# An antibody Fv at the surface of an Acinetobacter DUF4878 protein

## The starting design

The starting design is an antibody Fv modelled against a DUF4878 domain-containing protein from Acinetobacter. All structures and outcomes here are computed predictions, and none is an experimental measurement.

Target: MKTKLMLLAGLGLLAGCSNTDQVPNPSPAQEKVAEIAYNDLRDGKYEEFLSYLDPKLQQYFQENQKTMKKFSHSIPEGEYKSKTLMVKTFVEETGKPSEYKVSYEIAYPKNLVQYDVSFDKPNGSTKIQNFYIRVYGE

Starting design: VH: QITLKESGPTLVKPTQTLTLTCTFSGFSLDDSNVEVSWIRQPPGKALEWLASIGDIGYKDNNPSLKSRLTVTKDTSKNQVVLTMTNMDPVDTATYYCARVYFTKKKHILMDIWGQGTLVTVSS VL: DIQMTQSPSSLSTSVGDRVTITCRASQDVKFLLAWYQQKPGKAPKLLIYAASRLQSGVASRFSGSGSGTDFTFTISSLQPEDVATYFCQQSRLYFWTFGQGTKLEIK

Backbone model:
């Protein structure tokens, strides 16, 4: 049984330690979906937000609308100052679905937002398989 | 009022899989303002974050431990389970679970900790 | 990975003295820093979060300041019950990291 774990974090290491396996950035299509889904959720456009999700995740939020609305209401109103891709991980294990997770730090005047969005693989589907919002206040 | 308690084996052999259970009360992981984290502390050394789990299937693992870690939950039992594969003597540590709480102003606090359980990895 | 470096590693001082411990991050962690107290055989106890905010139920002699990469933890007047090891921790990135600790003793 083979387990392949590729981890790349935006750390300040200077070593020439590039490995043979580097986790790719999200495709332009995946980046666009991540951005639109975030904006739609922030703006309370729930049907549009749900349309970008994998069917399992879509069903989950349809059955748990309070959770979706809590995420929506936690996002600061207005335009953010910056969005930075901080973490990319890709996990493949034999016998399990793969997961490609990208994590953004989105900065607002008084908040930082951790935005996690998962796809099946790099350069793969544009359907979001998992989604998480965490907001930090100053 | 809020408590967490770690349980599981205190002695494992190298290469074995460790399974630890955190049983908590006074809060629920259905609350999007709460997470549970696993942290370990080797004797005389710094704390090391291992994994976190929260609402809506949120999970995250320390990347330095790669795929060795699995964290799962049973919300109906107020339990979180950590599984760590291929144990080695360097993994000897006290293992804690802790509540992570997000205030209304969105401050993050790792505010309530379990008592910890010492796990020794030895032949 | 963000390294957190504390100074000093140990400190011995008298009851009533002012204690200052510093923590330096290898990268900017903004305001996302916490301080913990850990007594022998016990779990860590949160004292300060968001660099300068006092946790509920924690004595007012404890304080924190700083932002970015340089942070200071202060005990304004050391009490006998403050004998412990103190740790800083950053929470800006998903890989939360802790300082190596400062052991505080009373002469």
């Amino acid at each position: 049984m083979k387990t392949k774990l590729m981890l790349l974090a935006g750390l300040g290491l200077l070593a020439g330690c590039s490995n043979t396996d580097q986790v790719p950035n999200p495709s332009p299509a995946q980046e666009k979906v991540a951005e639109i889904a975030y904006n739609d959720l922030r703006d309370g456009k729930y049907e549009e937000f749900l349309s970008y999700l994998d069917p399992k995740l879509q069903q989950y939020f349809q059955e748990n609308q309070k959770t979706m609305k809590k995420f929506s209401h936690s996002i600061p109103e207005g335009e953010y100052k910056s969005k930075t891709l901080m973490v990319k991980t890709f996990v493949e294990e034999t016998g399990k679905p793969s997961e490609y997770k990208v994590s953004y730090e989105i900065a607002y005047p008084k908040n930082l937002v951790q935005y996690d969005v998962s796809f099946d693989k790099p350069n793969g589907s544009t359907k979001i398989q998992n989604f998480y919002i965490r907001v930090y206040g100053e | 009022q809020i408590t967490l308690k770690e349980s599981g084996p205190t002695l494992v052999k190298p290469t074995q899989t460790l399974t630890l259970t955190c049983t908590f009360s006074g809060f629920s992981l259905d609350d999007s303002n709460v997470e549970v984290s696993w942290i370990r502390q080797p004797p005389g050394k710094a704390l090391e974050w291992l994994a976190s789990i929260g609402d809506i299937g949120y999970k995250d693992n320390n990347p330095s431990l790669k795929s060795r870690l699995t964290v799962t939950k049973d919300t109906s039992k107020n339990q979180v389970v950590l599984t760590m594969t291929n144990m080695d003597p360097v993994d000897t540590a006290t293992y804690y679970c802790a509540r992570v709480y997000f205030t209304k102003k969105k401050h993050i606090l790792m505010d309530i900790w379990g008592q910890g359980t010492l796990v020794t990895v030895s032949s | 990975d963000i390294q957190m470096t504390q100074s000093p590693s140990s400190l011995s001082t008298s009851v009533g003295d002012r204690v200052t411990i510093t923590c330096r991050a290898s990268q900017d962690v903004k305001f996302l820093l916490a301080w913990y107290q850990q007594k022998p055989g016990k779990a860590p106890k949160l004292l300060i979060y968001a660099a300068s905010r006092l946790q509920s139920g924690v004595a007012s002699r404890f304080s924190g300041s700083g932002s970015g990469t340089d942070f200071t933890f202060t005990i304004s007047s050391l009490q006998p019950e403050d004998v412990a090891t103190y740790f800083c921790q950053q929470s800006r990135l998903y890989f939360w990291t802790f300082g190596q600790g400062t052991k505080l003793e009373i002469k």

Numbering runs sequentially along each chain and follows no antibody scheme. Binder residues are marked heavy or light; all others belong to the target.

The Fv lies across the target's strands and reaches the neighbouring helices, where heavy Ile56 rests against Tyr60, Phe61, Thr67 and Phe71. Heavy Glu35 and heavy Tyr58 engage Tyr132 and Arg134, and heavy Phe102 also meets that arginine. Heavy Lys106, heavy Ile108, light Phe31 and light Leu32 gather around the target's C-terminal stretch, Val135 to Glu138. CDR-L3 covers Met86 and Val87, while salt bridges join heavy Asp60 to Lys101 and light Arg92 to Glu105.

Each mutant is built on and compared with the reference, meaning the best design so far.

## CDR-L3 and CDR-H2

The predicted outcome of light F95W for engagement of the target is essentially no change. The phenylalanine lies against Val87, whereas the tryptophan meets Leu5 and Leu7 near the target's N-terminus. One hydrophobic contact seems to be traded for another of similar value, and the starting design remains the reference.

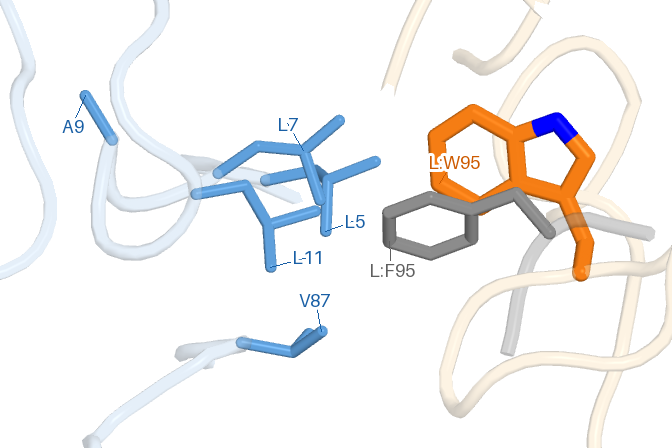
Light F95W, with the old side chain in gray, the new one in orange, and target residues including Leu5, Leu7 and Val87 in blue. Dashes in these pictures mark polar contacts in a single prediction; the description keeps to bonds found in a majority of the models.

Predicted affinity after heavy D55A stands above that of the reference. The aspartate only grazes Thr67 and Tyr132, and the alanine only grazes Tyr132. The larger changes lie nearby: heavy Asp31 gains a salt bridge to Lys70, heavy Ser32 settles against Phe71, and the heavy Lys59 backbone hydrogen-bonds to Lys101, although heavy Ile56 and light Tyr94 lose some packing. Removing a carboxylate with no charged partner on the target may ease the approach to the aromatic helical patch. This mutant becomes the reference.

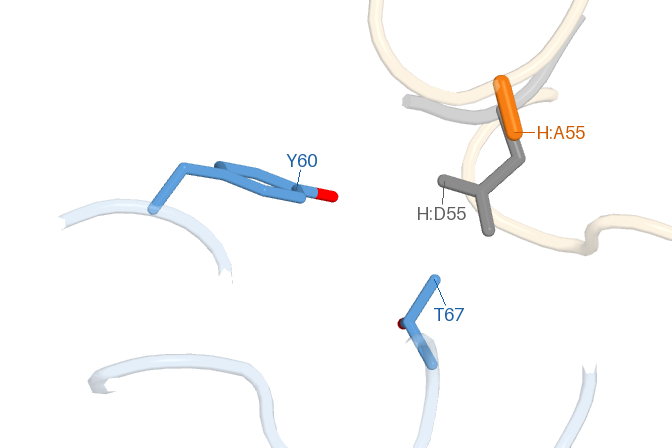
Heavy D55A beside target Tyr60 and Thr67.

With heavy K59D in place, the binder is predicted to roughly match the reference. The backbone hydrogen bond to Lys101 fades to a marginal contact. Heavy Tyr58 moves from Arg134 to Asp116, while heavy Asp60 picks up a salt bridge to Arg134. These exchanges plausibly cancel, and the substitution is not kept.

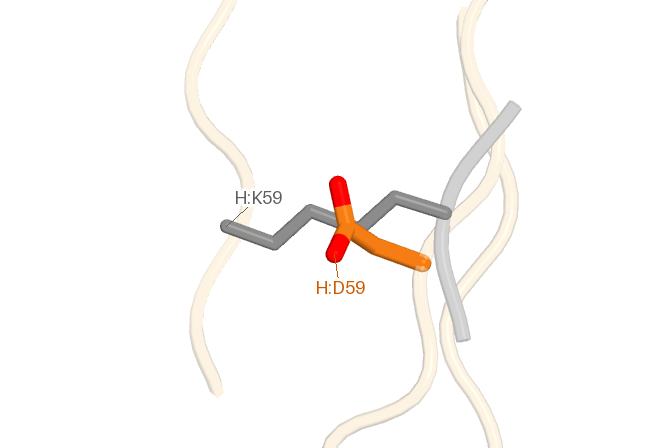
Heavy K59D, with no target residue near enough to be drawn.

Light Y94L is predicted to be affinity-preserving. Leucine contacts Val87 as the tyrosine does, which suggests that hydrophobic bulk suffices here without a ring or hydroxyl. The bridge from heavy Asp31 to Lys70 and the contact of light Phe31 with Leu112 lapse at no evident net cost. The reference keeps its tyrosine.

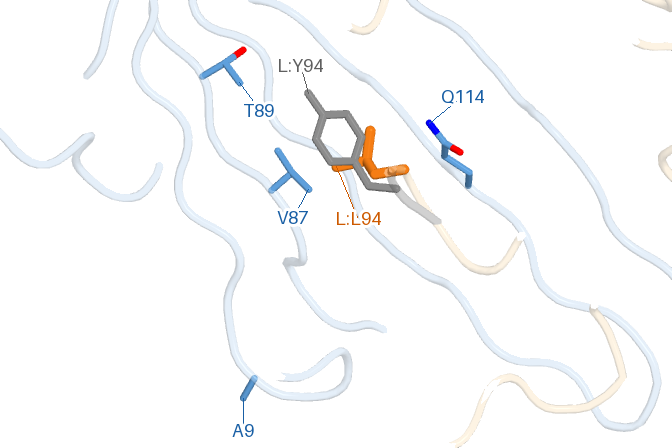
Light Y94L with target Ala9, Val87, Thr89 and Gln114.

## Around Tyr136 and the helical patch

The heavy I108Q mutant is classified by prediction as affinity-enhancing. Both side chains lie against Tyr136, so the direct contact does not explain the gain. Elsewhere, heavy Ile56 regains Tyr132, heavy Tyr58 hydrogen-bonds to Gln114, and light Leu32 reaches Leu112. CDR-H2 loses its links to Lys101, but heavy Asp60 also escapes the nearby like charge of Asp116. The benefit may come from this wider adjustment, and the substitution joins heavy D55A in the reference.

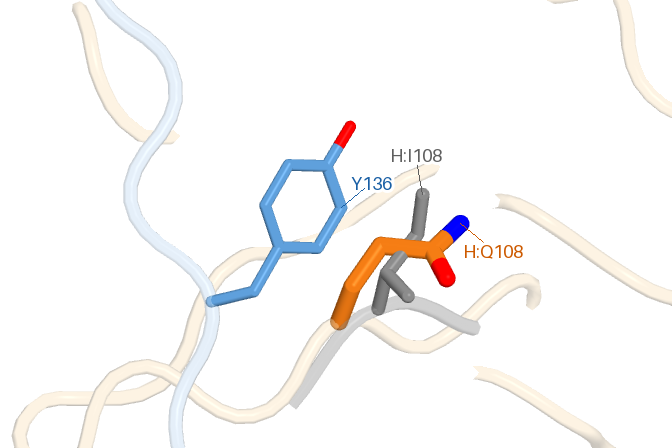
Heavy I108Q next to target Tyr136.

Heavy I56L appears to have little effect on modelled binding. Leucine keeps the isoleucine's contacts with Tyr60, Phe61, Phe71 and Phe131, gives up Tyr132, and adds a backbone hydrogen bond to Asn130. This aromatic cluster seems to accept either branching pattern in an aliphatic side chain of this size. The reference is unchanged.

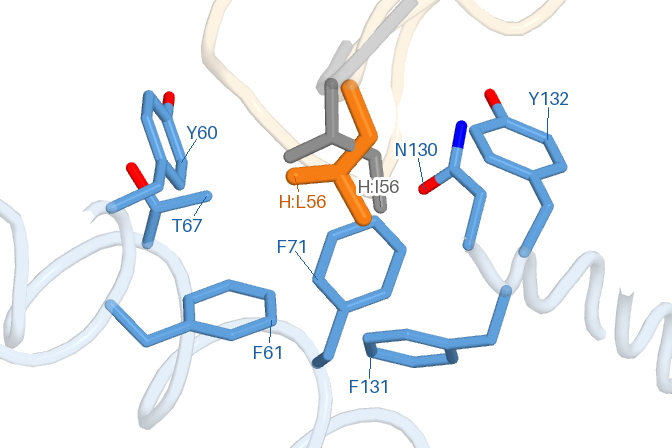
Heavy I56L among target residues including Tyr60, Phe61, Phe71, Asn130, Phe131 and Tyr132.

## The target's C-terminal stretch

The predicted outcome of light F31L for engagement of the target is a large loss. The phenylalanine spans Leu112, Tyr136, Gly137 and Glu138, whereas leucine merely brushes Glu138. Light Leu32 also loses Leu112, and heavy Ile56 loses Phe131 and Tyr132. Hydrophobicity alone is apparently insufficient, and the reach and flat face of the ring probably matter. The substitution is discarded.

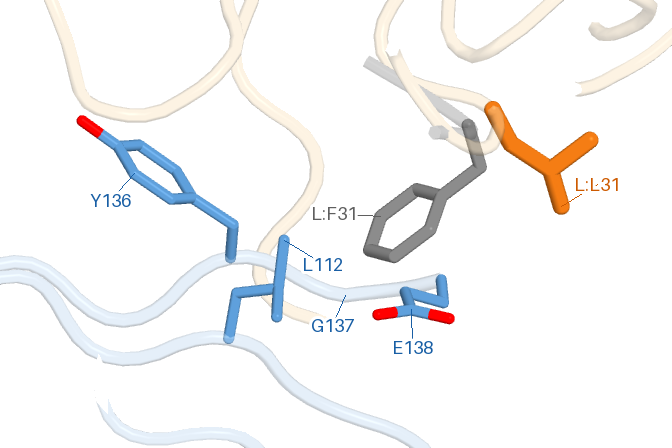
Light F31L with target Leu112, Tyr136, Gly137 and Glu138.

Computed affinity after heavy K106G stands far below that of the reference. The main-chain hydrogen bond with Gly137 survives, but packing against Ser74, Val135 and Tyr136 disappears with the side chain. The lysine forms no salt bridge with the target, so its value probably lies in its long aliphatic stem. Glycine may also make CDR-H3 more flexible and costlier to order. The lysine stays.

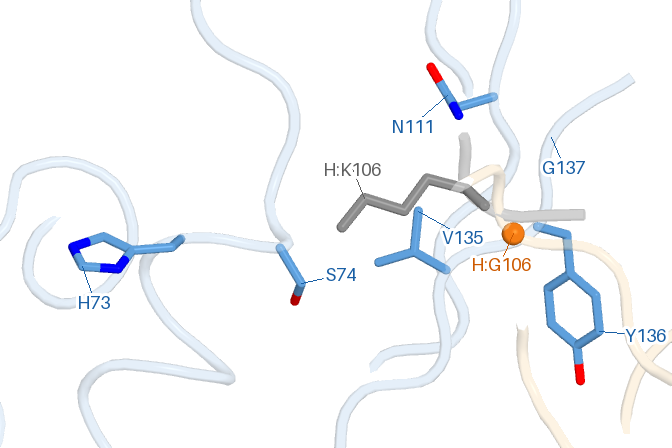
Heavy K106G with target residues including Ser74, Val135, Tyr136 and Gly137.

With light W96Y in place, the binder performs about as well as the reference in the prediction. Tryptophan rests against Arg134, which the smaller tyrosine scarcely reaches, and heavy Tyr58 loses its hydrogen bond to Gln114. Neither interaction seems decisive, perhaps because the heavy chain already holds the arginine. The substitution is not carried forward.

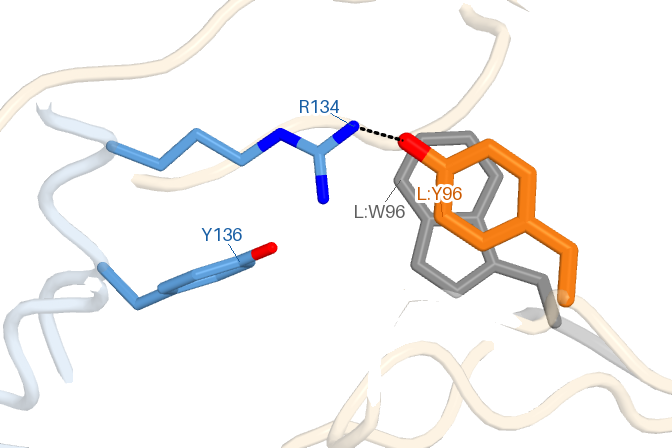
Light W96Y near target Arg134 and Tyr136.

Light F31N is predicted to be strongly affinity-lowering. Asparagine makes no lasting contact with the surface that the ring covers, and light Leu32 again parts from Leu112. A new hydrogen bond from heavy Gln108 to Tyr136 and a restored bridge from heavy Asp60 to Lys101 do not compensate. Since an aliphatic and a polar replacement both fare badly, the ring itself is the likely requirement, and it is retained.

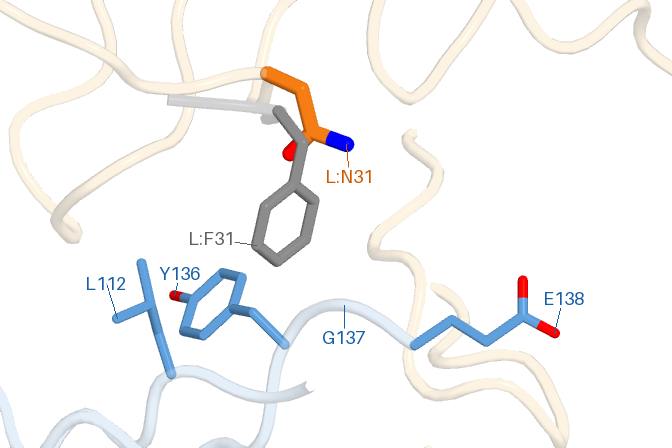
Light F31N alongside target Leu112, Tyr136, Gly137 and Glu138.

## The heavy-chain loops at Lys70 and Arg134

The computed classification of the heavy S32D mutant is affinity-reducing. Serine sits against Phe71; aspartate instead contacts Lys70, forms a salt bridge with it, and makes a backbone hydrogen bond to Arg134. However, heavy Asp31 loses its own bridge to Lys70, so the ion pair is only relocated. Heavy Glu35 also loses packing against Tyr132, as does heavy Ile56 against Phe131. The added charge probably fails to repay the lost aromatic contacts, and the reference stands.

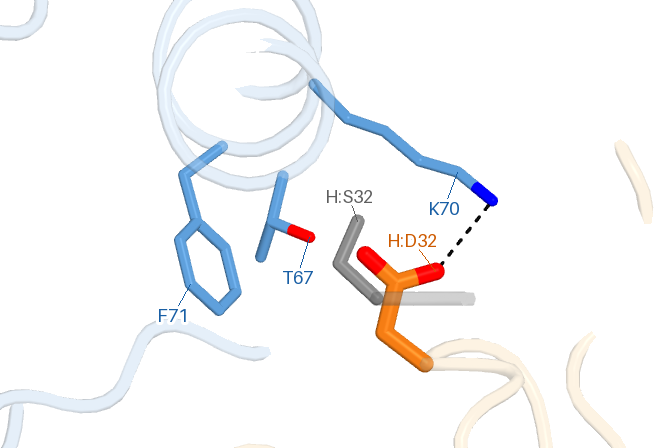
Heavy S32D with target Thr67, Lys70 and Phe71.

Heavy F102I appears to impair modelled binding severely. The phenylalanine lies against Arg134 and Tyr136, while isoleucine holds no stable contact and the Fv shifts on the target. Heavy Ile56, heavy Tyr58 and light Phe31 all lose contacts, and heavy Asp60 again approaches the like charge of Asp116. A flat ring suits both guanidinium and phenol groups, and here it may anchor the orientation of the whole Fv. The phenylalanine is kept.

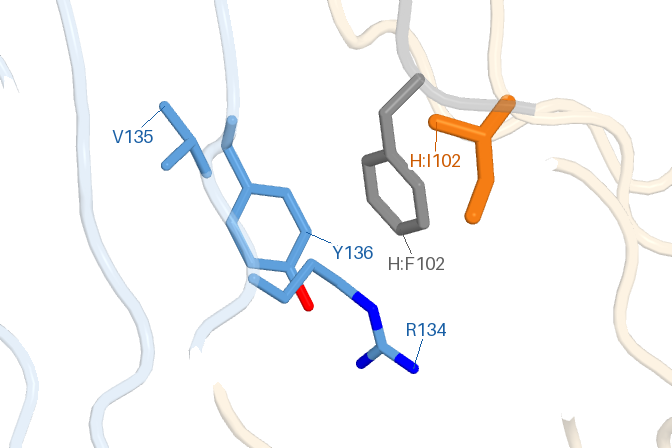
Heavy F102I beside target Arg134, Val135 and Tyr136.

For engagement of the target, the expected outcome of heavy Y58N is a loss. Tyrosine lies against Tyr132 and Arg134 and hydrogen-bonds to Gln114 and Arg134; asparagine keeps only the Tyr132 contact. The Fv shifts, separating heavy Ser32 from Phe71 and light Trp96 from Arg134. Although asparagine can form hydrogen bonds, it is probably too short to reach these partners. The substitution is not adopted.

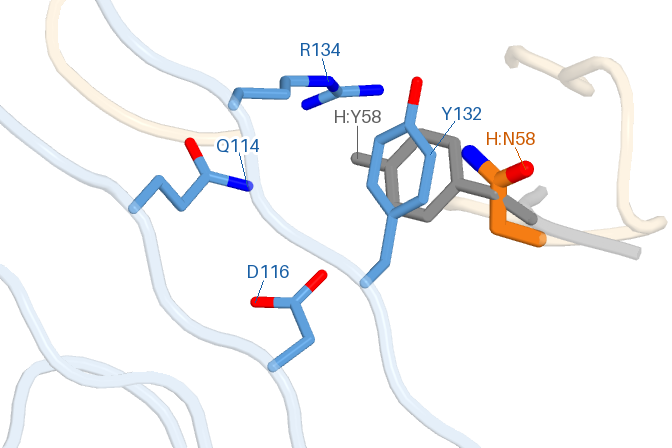
Heavy Y58N with target Gln114, Asp116, Tyr132 and Arg134.

Predicted affinity after heavy S32V stands above that of the reference. Valine preserves the serine's contact with Phe71 and adds packing against Lys70, while heavy Lys104 gains a hydrogen bond to the His73 backbone. Unlike aspartate, valine displaces no existing contact. A small hydrophobic group plausibly suits the surface formed by the phenyl ring and the lysine's aliphatic stem. This mutant becomes the reference.

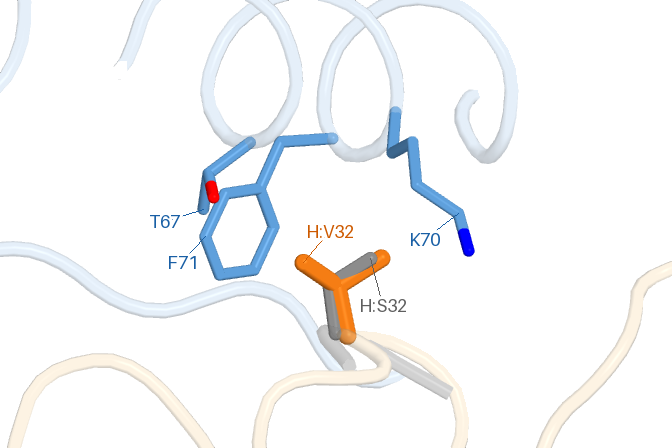
Heavy S32V alongside target Thr67, Lys70 and Phe71.

## The interface as a whole

The best design overall is heavy D55A+I108Q+S32V with the light chain unchanged. It is predicted to bind far better than the starting design, and its interface is modelled with confidence.

Final design: VH: QITLKESGPTLVKPTQTLTLTCTFSGFSLDDVNVEVSWIRQPPGKALEWLASIGAIGYKDNNPSLKSRLTVTKDTSKNQVVLTMTNMDPVDTATYYCARVYFTKKKHQLMDIWGQGTLVTVSS VL: DIQMTQSPSSLSTSVGDRVTITCRASQDVKFLLAWYQQKPGKAPKLLIYAASRLQSGVASRFSGSGSGTDFTFTISSLQPEDVATYFCQQSRLYFWTFGQGTKLEIK

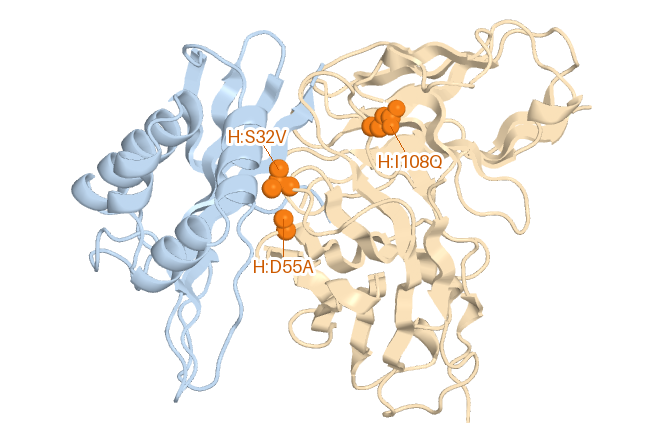
The final complex, with the target in pale blue, the binder in pale orange, and the side chains that differ from the start as orange spheres.

The predictions favor aromatic side chains around the target's C-terminal strand and tail: heavy Phe102 against Arg134 and Tyr136, light Phe31 across Leu112 and Tyr136 to Glu138, and heavy Tyr58 linking Gln114, Tyr132 and Arg134. They also favor heavy Lys106 over glycine, although that residue is not among the main contacts in the final model. Salt bridges from heavy Glu35 and heavy Asp60 to Arg134, and from light Lys30 and light Arg92 to Glu105, accompany this core, but no mutant replaces these residues.

Toward the helices, the preference is for nonpolar side chains: valine at heavy 32, alanine at heavy 55, and isoleucine or leucine at heavy 56. Glutamine is preferred to isoleucine at heavy 108, possibly for indirect reasons. Heavy 59 and light 94, 95 and 96 each tolerate the one replacement tried. The predictions argue against aspartate at heavy 32 or 55, against stripping the side chain from heavy 106, and against exchanging the core aromatic rings for smaller aliphatic or polar groups.